# Designing an antibody Fv against sporulation protein YqfC

The target is sporulation protein YqfC from Blautia: MEKRLNWKDNLVKAAGIPEDLAYGQPVVTVTGHRRAVIQNYRGILLYTSEKLVLRTSHGIVTVCGKDLQILSYCGDEMEITGWIGDIHLG

The starting Fv, with heavy (HC) and light (LC) chains each numbered sequentially: VH: QVQLVQSGAEVKKPGSSVKVSCKASGYTFTDYMMHWVRQAPGQGLEWMGWIIPVIDTAQYNEKFKGRVTITADKSTSTAYMELSSLRSEDTAVYYCARVHRGTAYWGQGTTVTVSS VL: DIQMTQSPSSLSASVGDRVTITCKASQNIYNYLAWYQQKPGKAPKSLISSASTLASGVPSRFSGSGSGTDFTLTISSLQPEDFATYFCQQYRRKPYTFGQGTKVEIK

Co-folded model of the target and the binder:
Amino acid sequence: MEKRLNWKDNLVKAAGIPEDLAYGQPVVTVTGHRRAVIQNYRGILLYTSEKLVLRTSHGIVTVCGKDLQILSYCGDEMEITGWIGDIHLG
Amino acid sequence: QVQLVQSGAEVKKPGSSVKVSCKASGYTFTDYMMHWVRQAPGQGLEWMGWIIPVIDTAQYNEKFKGRVTITADKSTSTAYMELSSLRSEDTAVYYCARVHRGTAYWGQGTTVTVSS
Amino acid sequence: DIQMTQSPSSLSASVGDRVTITCKASQNIYNYLAWYQQKPGKAPKSLISSASTLASGVPSRFSGSGSGTDFTLTISSLQPEDFATYFCQQYRRKPYTFGQGTKVEIK
């Protein structure tokens, strides 16, 4: 079972505040199958060795693979290593 | 400014446990990983593990498997490292560090002395 | 585990000298290497990340180079405040191992 932050509810409840679009779209930079840098995400929904699921202002970004490791993260930027097989932009 | 303030020095007997705290300020605690590193007297640095506070997920150096527990309390912006079944070889300064892409802000260190 | 071997273990140098410290990884770590400076009784301080990127506020006399398994920290003109112990660390794979340290002392 996946624990989710209530980001959709927060988005729906926004009271005239500029949309998360003001902070830009998610950017995914991939180096072969070994590394990805993900920018402008808003939250981590799931992290396992096979799947990383991130909330963004433009939907869900899902990284699937093997031995996935968050090498580092800060705020809205993270670096992932391992073997990356698939990146879904929802 | 980023500040990591650790709990005070501890003197422990073999077989007991120690829990070191690391209170963070000057940044959003859940936005970064927190690492724990130790240094025995006159020796080099040894990585113990990290935690991702926002999802309460930790990973450890296998050397310490079964003896180390790293936790975080998001409401107080405080990370904890507990080391159990202490041995004299565990005498060291224990550091927390906020590390991102190889750049770190370090706590002041907590001296743990294990002696009979 | 990835072993990190520094050379030399210690060195004596004078203010103004060029100092070179090497760090060798037992397997390919690409550019996932950091350098730290530590003065006695103090926590380590970040100098370099990603093998060659200077941390904020670090003087330009510090530089890092290398990739793969062989890495170098260079201090182009040693200053009085640079007498310290220097550590490399790989962060490619757990456990994130450190070199044994290089002590830079006044000659």
């Amino acid at each position: 079972m996946e624990k989710r932050l209530n980001w959709k509810d927060n988005l729906v409840k926004a009271a005239g505040i500029p949309e998360d679009l003001a902070y830009g779209q998610p950017v995914v930079t991939v180096t072969g199958h070994r590394r990805a840098v993900i920018q402008n995400y808003r939250g981590i929904l799931l992290y396992t060795s096979e799947k990383l699921v991130l909330r963004t202002s433009h939907g869900i970004v899902t990284v699937c693979g093997k031995d996935l490791q968050i090498l580092s993260y800060c705020g809205d930027e993270m670096e992932i290593t391992g073997w990356i097989g698939d990146i879904h932009l929802g | 400014q980023v500040q990591l303030v650790q709990s005070g020095a501890e003197v422990k007997k073999p077989g007991s446990s120690v829990k070191v705290s690391c209170k963070a300020s000057g940044y959003t605690f859940t936005d970064y990983m927190m690492h724990w590193v130790r240094q025995a007297p006159g020796q080099g640095l040894e990585w113990m593990g990290w935690i991702i506070p926002v999802i309460d997920t930790a990973q450890y150096n296998e050397k310490f498997k079964g003896r180390v527990t790293i936790t975080a309390d998001k409401s107080t912006s405080t990370a904890y490292m507990e080391l159990s079944s202490l041995r004299s070889e565990d005498t060291a300064v224990y550091y927390c560090a906020r590390v991102h892409r190889g750049t770190a802000y370090w706590g002041q260190g907590t001296t743990v002395t294990v002696s009979s | 585990d990835i072993q990190m071997t520094q050379s030399p273990s210690s060195l004596s140098a004078s203010v103004g000298d060029r100092v070179t410290i090497t760090c060798k990884a037992s397997q390919n770590i690409y550019n996932y290497l950091a350098w730290y400076q530590q003065k006695p009784g103090k926590a380590p301080k970040s100098l370099i990340s990603s093998a060659s990127t200077l941390a904020s506020g670090v003087p330009s006399r510090f530089s890092g180079s290398g990739s793969g398994t062989d890495f170098t920290l260079t201090i182009s003109s040693l200053q009085p405040e640079d007498f310290a112990t220097y550590f490399c660390q790989q962060y490619r794979r757990k456990p994130y191992t450190f070199g044994q340290g290089t002590k830079v002392e006044i000659k």

All structures and binding outcomes here are computed rather than measured, so experiments could tell a different story.

## Design 1

HC Thr30 hydrogen-bonds through its backbone to target Tyr73, HC Asp31 rests on target Gly75 with a bond between their backbones, and HC Met33 lies against target Ser72 and Tyr73. Does HC Thr30Trp + Asp31Tyr + Met33Tyr affect binding?

It seems to: predicted binding weakens greatly, and the starting design remains the incumbent. No reliable pose emerges. Three new aromatic rings may crowd CDR-H1 where it nears the target backbone, but no single mutation can be blamed.

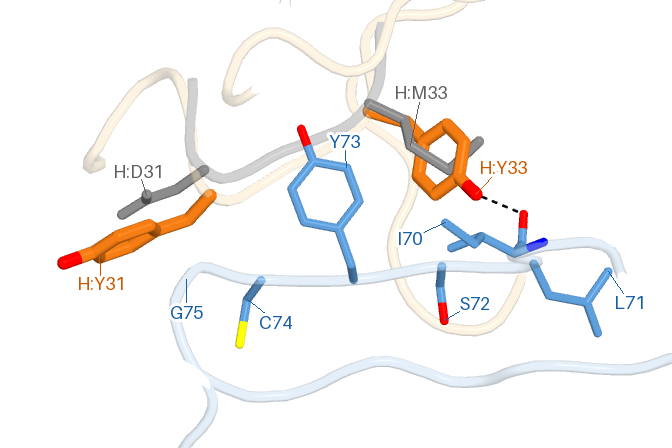
HC Met33Tyr and Asp31Tyr near target Ser72, Tyr73 and Gly75, with old side chains gray, new ones orange and target residues blue. Throughout, dashed lines are the polar contacts of just the one model drawn; the text goes by what most predictions agree on, which may be fewer bonds.

## Design 2

In CDR-H2, HC Ile52 contacts target Tyr47, Ile70 and Tyr73. Could HC Ile52Leu weaken the interaction?

That is unlikely; it is predicted to strengthen it, and this design becomes the incumbent. Leucine retains only target Tyr73, so the contacts do not explain the gain. Its branch lies farther from the backbone and may fit more comfortably.

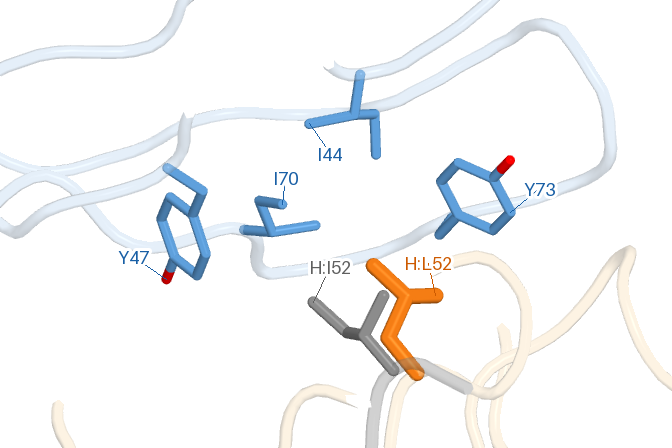
HC Ile52Leu among target Ile44, Tyr47, Ile70 and Tyr73.

## Design 3

HC Arg101 forms a salt bridge with target Glu77, LC Tyr30 leans on target Arg34, and LC Tyr91 meets target Leu71. Which way does binding move with HC Arg101Leu + LC Tyr30Ser + LC Tyr91Leu?

Sharply downward, by prediction, so the incumbent stays. The binder cannot be placed with confidence. Removing a charge and two rings together may strip away too much support.

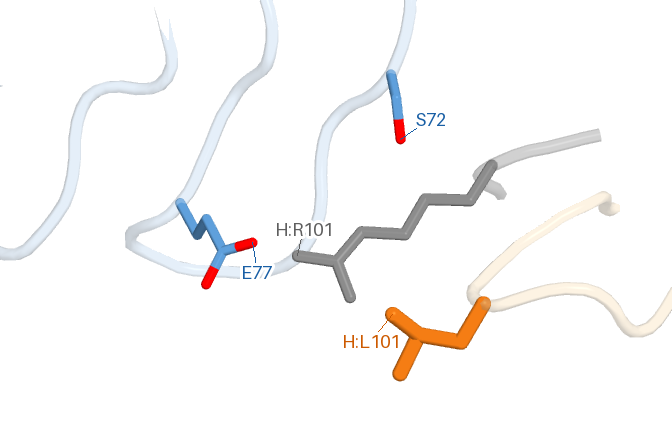
HC Arg101Leu, laid onto the earlier pose, near target Ser72 and Glu77.

## Design 4

What if HC Arg101, the CDR-H3 partner of target Glu77, changes alone: is HC Arg101Tyr a worse binder than the incumbent?

Yes, it is predicted to bind worse and is dropped. Tyrosine hydrogen-bonds to target Glu77 and touches target Ser72, also bonding to it through the backbone. These neutral contacts probably fail to replace a positive charge beside an acidic patch.

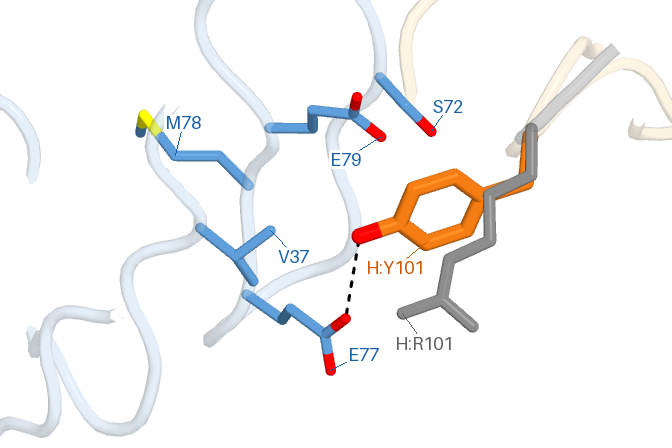
HC Arg101Tyr beside target Ser72, Glu77 and Glu79.

## Design 5

LC Tyr30 contacts target Arg34, LC Arg93 forms a salt bridge with target Asp67, and LC Lys94 grazes target Gln69. What does LC Tyr30Ser + Arg93Ser + Lys94Phe do to binding?

Nothing notable; computed binding holds steady and the incumbent stays. The serines make little or no contact, while phenylalanine reaches target Leu71 as LC Tyr91 leaves it. The pose shifts, bringing HC Thr57 to target Tyr47, HC His100 to target Ser72, and HC Arg101 into a salt bridge with target Glu79. Gains and losses may cancel.

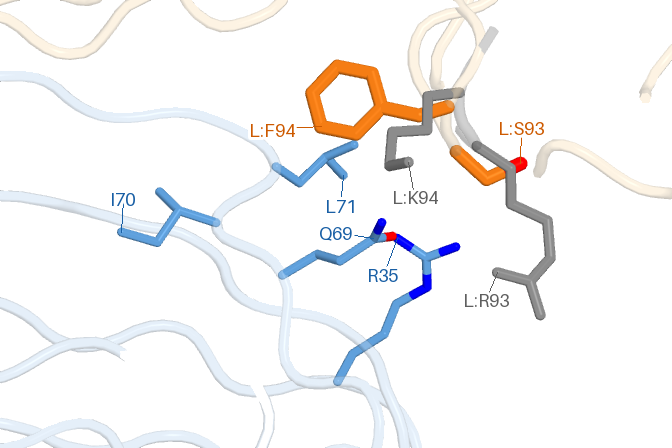
LC Lys94Phe and Arg93Ser near target Arg35, Gln69 and Leu71, with the old binder laid onto the new pose.

## Design 6

HC Asp31 pairs backbones with target Gly75, and HC Val54 touches target Tyr73. HC His100 contacts target Cys74 and hydrogen-bonds to the target's Ser72 and Tyr73 backbone. How does HC Asp31Tyr + Val54Met + His100Gln bind compared with the incumbent?

Far more weakly, in the prediction, and it is discarded. Its pose is uncertain. HC Asp31Tyr also appears in design 1, which makes it a suspect, though neither design isolates it.

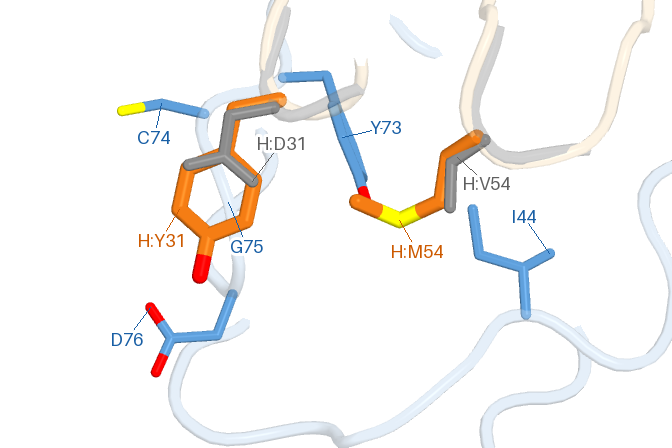
HC Asp31Tyr and Val54Met, laid onto the earlier pose, near target Ile44, Tyr73 and Gly75.

## Design 7

HC Trp50 in CDR-H2 sits against target Tyr47. Does HC Trp50Tyr affect binding?

It doesn't appear to: predicted binding is similar, and tryptophan stays. The smaller ring only brushes target Tyr47 and Ile70. Other contacts may compensate, since HC Leu52 reaches target Tyr47 and the backbones of HC Thr30 and HC Tyr32 hydrogen-bond to target Tyr73.

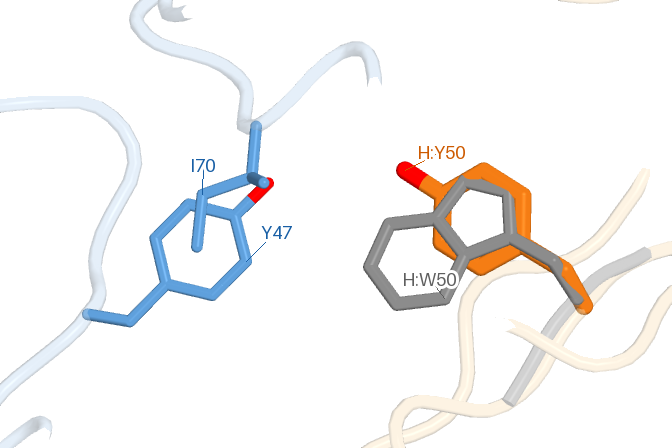
HC Trp50Tyr beside target Tyr47 and Ile70.

## Design 8

LC Arg92 in CDR-L3 only skims target Gln69, Thr81 and Gly82. Could LC Arg92Tyr weaken the interaction?

Probably not; it is expected to strengthen it, and the mutation joins HC Ile52Leu in the incumbent. Tyrosine settles against target Thr81. A rigid ring plausibly offers a steadier surface than a flexible, loosely engaged arginine.

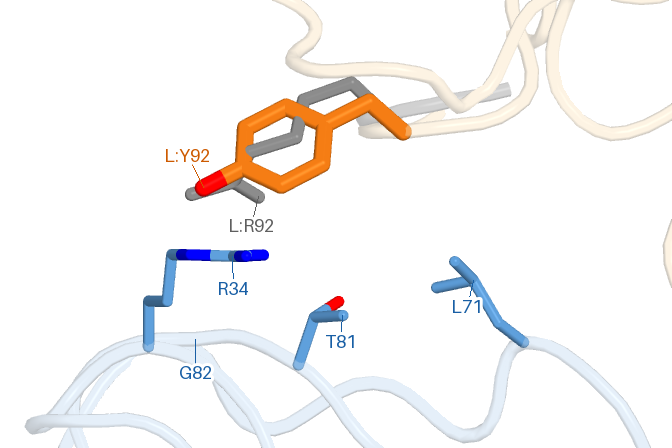
LC Arg92Tyr near target Arg34, Leu71, Thr81 and Gly82.

## Design 9

HC Val54 in CDR-H2 touches target Tyr73. In which direction does HC Val54Thr move binding?

In neither: modelled binding is about the same, and valine stays. Threonine has a similar shape and keeps the contact, suggesting that this spot tolerates a hydroxyl without profiting from it.

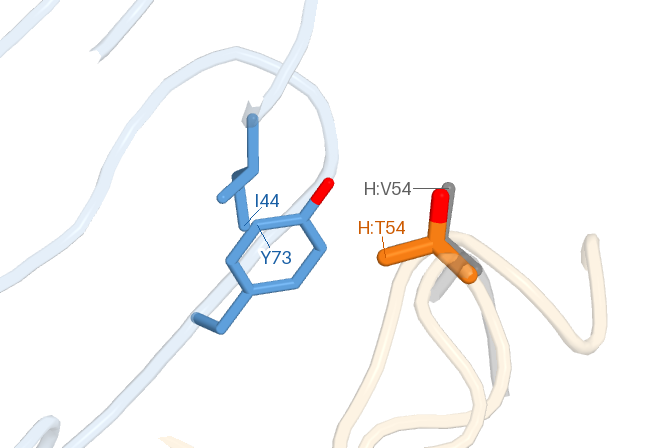
HC Val54Thr beside target Ile44 and Tyr73.

## Design 10

LC Tyr32 in CDR-L1 hydrogen-bonds to target Arg35 and Glu79 while lying against target Leu71 and Glu79. Is the binder worse after LC Tyr32Phe?

Yes, it is predicted to bind far worse, so tyrosine stays. Phenylalanine contacts target Arg35, Leu71 and Thr81, and LC Tyr96 gains a hydrogen bond to target Gln69. The hydroxyl's bonds are gone, however, and depriving target Glu79 of a polar partner is a likely cost.

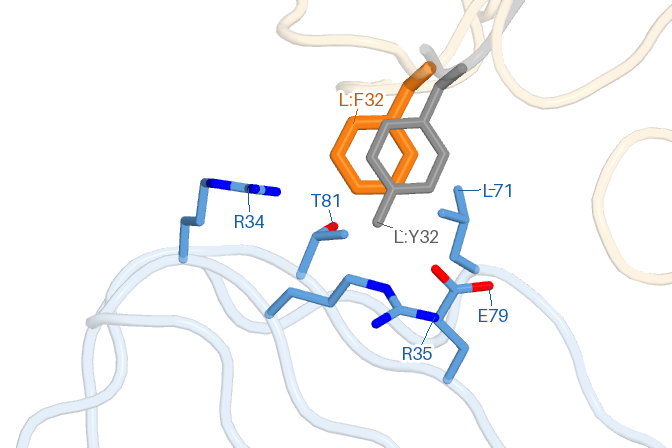
LC Tyr32Phe among target Arg35, Leu71, Glu79 and Thr81.

## Design 11

HC Thr57 grazes target Tyr47, HC His100 contacts target Cys74, and the LC Lys94 backbone hydrogen-bonds to target Gln69. What does HC Thr57Ala + HC His100Tyr + LC Lys94Tyr do to binding?

It weakens predicted binding, and the incumbent stands. Alanine makes no lasting contact. HC Tyr100 spans target Ser72, Tyr73 and Cys74, while LC Tyr94 touches target Gln69 and bonds to the backbone of target Ile70. LC Tyr32 no longer rests against target Glu79, which might matter, but the contacts give no clear explanation.

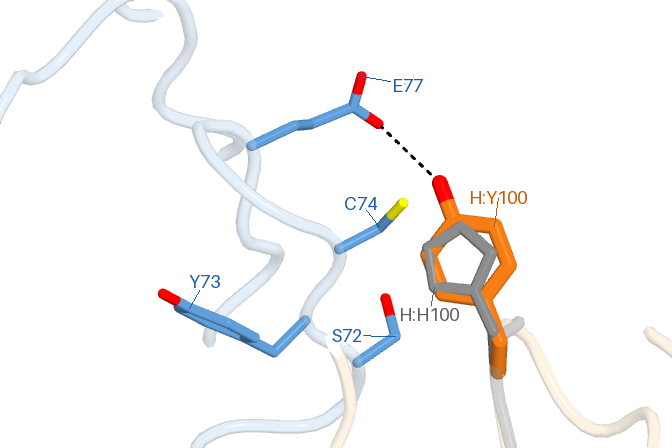
HC His100Tyr near target Ser72, Tyr73, Cys74 and Glu77.

## Design 12

Again HC His100 contacts target Cys74 and LC Lys94 bonds to target Gln69, while LC Tyr96 only brushes target Gln69, Ile70 and Leu71. How does HC His100Tyr + LC Lys94Tyr + LC Tyr96Phe compare with the incumbent?

It is predicted to bind more tightly, and all three mutations carry forward. HC Tyr100 covers target Tyr73 and Cys74, and LC Phe96 meets target Leu71. LC Tyr94 keeps the backbone bond, lies against target Gln69 and Ile70, and hydrogen-bonds to the latter's backbone.

CDR-H2 gains contacts with target Ile44, Leu46 and Ile70. Meanwhile HC Met33 leaves target Ser72, HC Val54 leaves target Tyr73, and HC Arg101 loses its salt bridge to target Glu77. Better hydrophobic packing probably outweighs these losses. The contrast with design 11 could come from adding LC Tyr96Phe, keeping HC Thr57, or both.

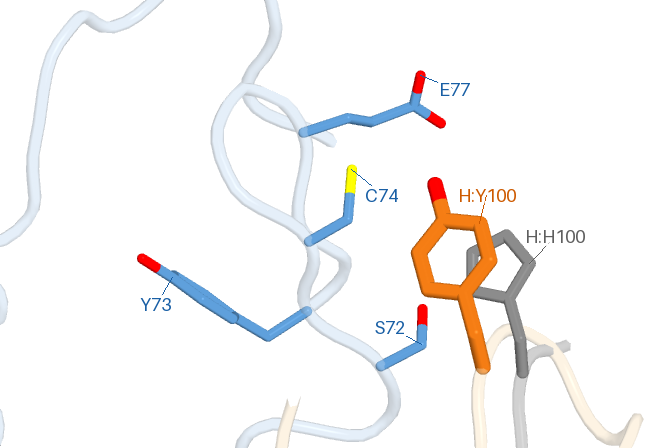
HC His100Tyr beside target Ser72, Tyr73, Cys74 and Glu77.

## Design 13

HC Tyr100 in CDR-H3 now covers target Tyr73 and Cys74. Does HC Tyr100Arg affect binding?

It seems to: computed binding weakens, and tyrosine stays. Arginine holds only target Cys74, and LC Tyr94 loses its packing against target Ile70. HC Met33 regains target Ser72 and HC Arg101 its bridge to target Glu77, but the ring's broad surface is apparently worth more.

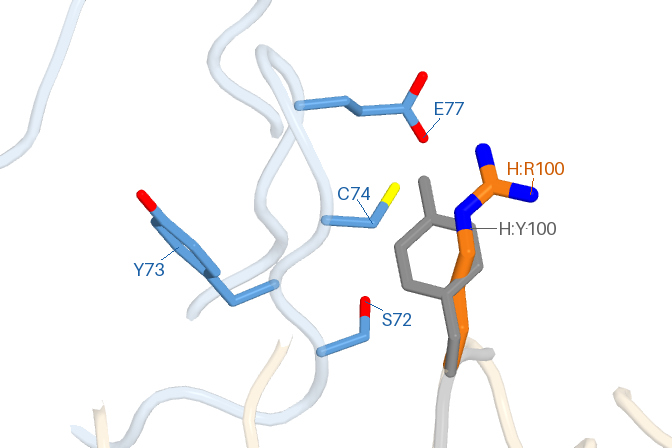
HC Tyr100Arg near target Tyr73, Cys74 and Glu77.

## Design 14

LC Tyr32 still bonds to target Arg35 and Glu79 and rests on target Leu71 and Glu79. Could LC Tyr32Lys weaken the interaction?

That is unlikely; predicted binding stays similar, and the incumbent is kept. Lysine touches target Leu71 and forms a salt bridge with target Glu79, though near the like charge of target Arg35. HC Arg101 regains target Glu77, while LC Arg93 loses a bond to the backbone of target Asp67. Together with design 10, this suggests that a polar partner for target Glu79 matters more than a ring.

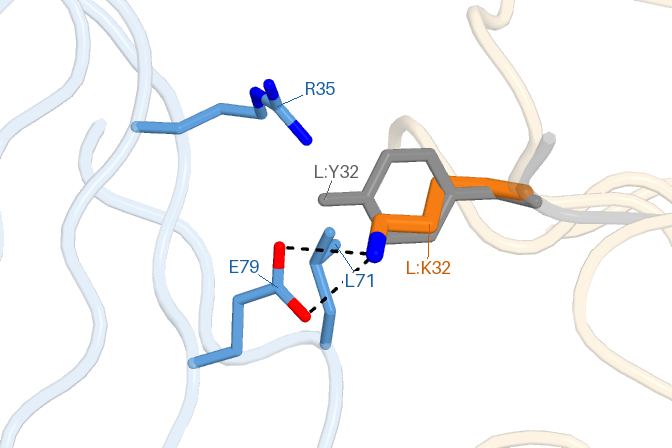
LC Tyr32Lys among target Arg35, Leu71 and Glu79.

## Design 15

LC Tyr94 in CDR-L3 engages target Gln69 and Ile70 through packing and hydrogen bonds. Which way does binding move with LC Tyr94Gln?

Downward: modelled binding deteriorates, so tyrosine stays. Glutamine touches only target Gln69. HC Trp50 leaves target Tyr47 and Ile70, and HC Leu52 leaves target Ile44, although other HC residues gain contacts with target Ser72, Tyr73 and Glu77. The tyrosine may both grip the target and help seat CDR-H2.

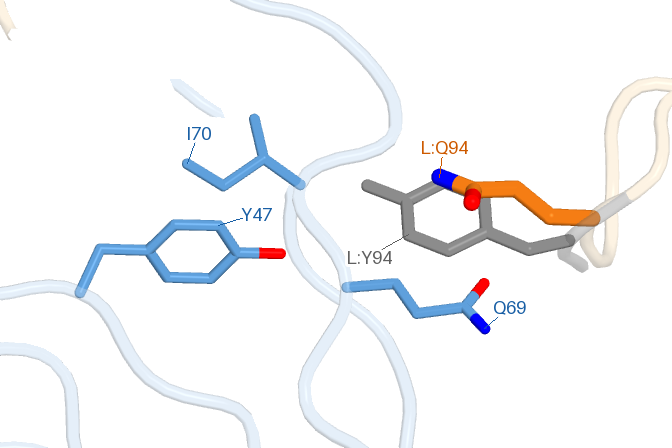
LC Tyr94Gln near target Tyr47, Gln69 and Ile70.

## Design 16

HC Met33 in CDR-H1 reaches target Ile70 and Tyr73. Is HC Met33Val a worse binder than the incumbent?

Yes, it is expected to bind worse, and methionine stays. Valine scarcely reaches target Tyr73, though HC Tyr100 gains a hydrogen bond to target Glu77. The short, branched side chain probably cannot fill the space that methionine occupies.

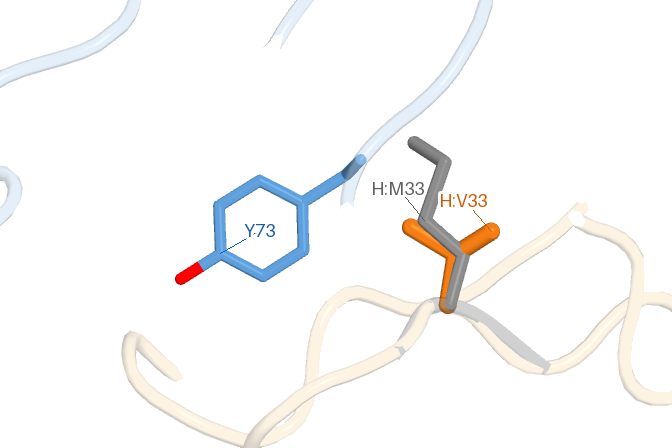
HC Met33Val beside target Tyr73, with the old binder laid onto the new pose.

## Design 17

HC Tyr32 contacts target Cys74, HC Leu52 touches target Ile44 and Tyr73, and LC Tyr92 rests on target Thr81 and bonds to it through the backbone. What does HC Tyr32Gly + HC Leu52Ile + LC Tyr92Val do to binding?

It greatly weakens predicted binding, and the incumbent stays. Glycine merely grazes target Tyr73, isoleucine keeps leucine's contacts, and valine retains only the backbone bond. The pose shifts, loosening HC Asp31 from target Gly75, HC Tyr100 from target Tyr73 and LC Arg93 from target Asp67, while HC Arg101 gains a salt bridge to target Asp76. Losing two rings and reversing design 2 may all contribute.

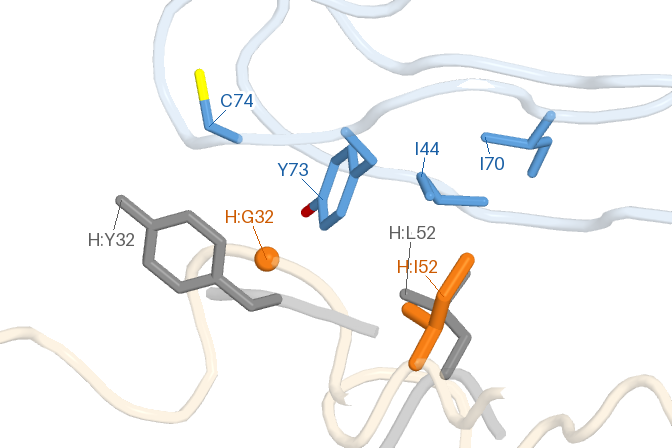
HC Leu52Ile and Tyr32Gly near target Ile44, Ile70, Tyr73 and Cys74.

## What this target wants from a binder

Design 12 is the overall best, with a confidently modelled interface and far better predicted binding than the start. It carries HC Ile52Leu + His100Tyr and LC Arg92Tyr + Lys94Tyr + Tyr96Phe.

Its sequence is: VH: QVQLVQSGAEVKKPGSSVKVSCKASGYTFTDYMMHWVRQAPGQGLEWMGWILPVIDTAQYNEKFKGRVTITADKSTSTAYMELSSLRSEDTAVYYCARVYRGTAYWGQGTTVTVSS VL: DIQMTQSPSSLSASVGDRVTITCKASQNIYNYLAWYQQKPGKAPKSLISSASTLASGVPSRFSGSGSGTDFTLTISSLQPEDFATYFCQQYYRYPFTFGQGTKVEIK

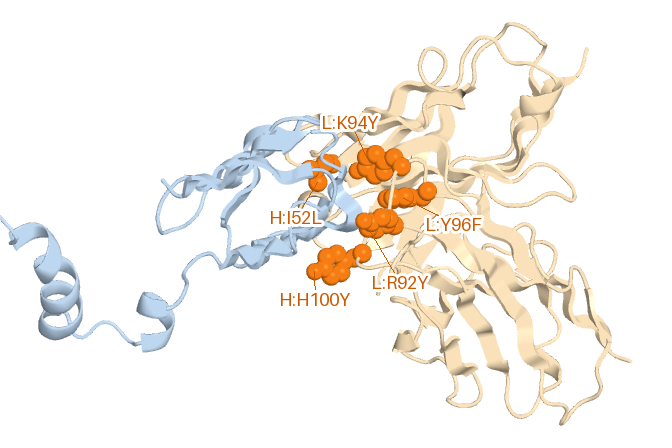
The final complex, with the target pale blue, the binder pale orange and side chains that differ from the start as orange spheres.

The predictions favor aromatic and hydrophobic cover along the target's stretch from Gln69 to Cys74. That means tyrosine over arginine at HC 100, tyrosine over glutamine at LC 94, the longer methionine over valine at HC 33, and leucine over isoleucine at HC 52. LC Phe96 meets target Leu71, though its own contribution is not isolated. On the flanks, LC Tyr92 covers target Thr81, while HC Trp50, Leu52 and Ile55 cover target Ile44 through Tyr47.

They also favor polar partners for the target's acidic residues: tyrosine or lysine at LC 32 facing target Glu79, and arginine over tyrosine at HC 101, although its salt bridge is absent from the final model. Tyrosine at HC 50 and threonine at HC 54 appear tolerated.

The predictions argue against a purely nonpolar ring at LC 32 and against shortening HC Met33. More tentatively, since the evidence comes from combined mutations, they argue against crowding CDR-H1 where HC Asp31 meets target Gly75, and against removing several interface rings at once.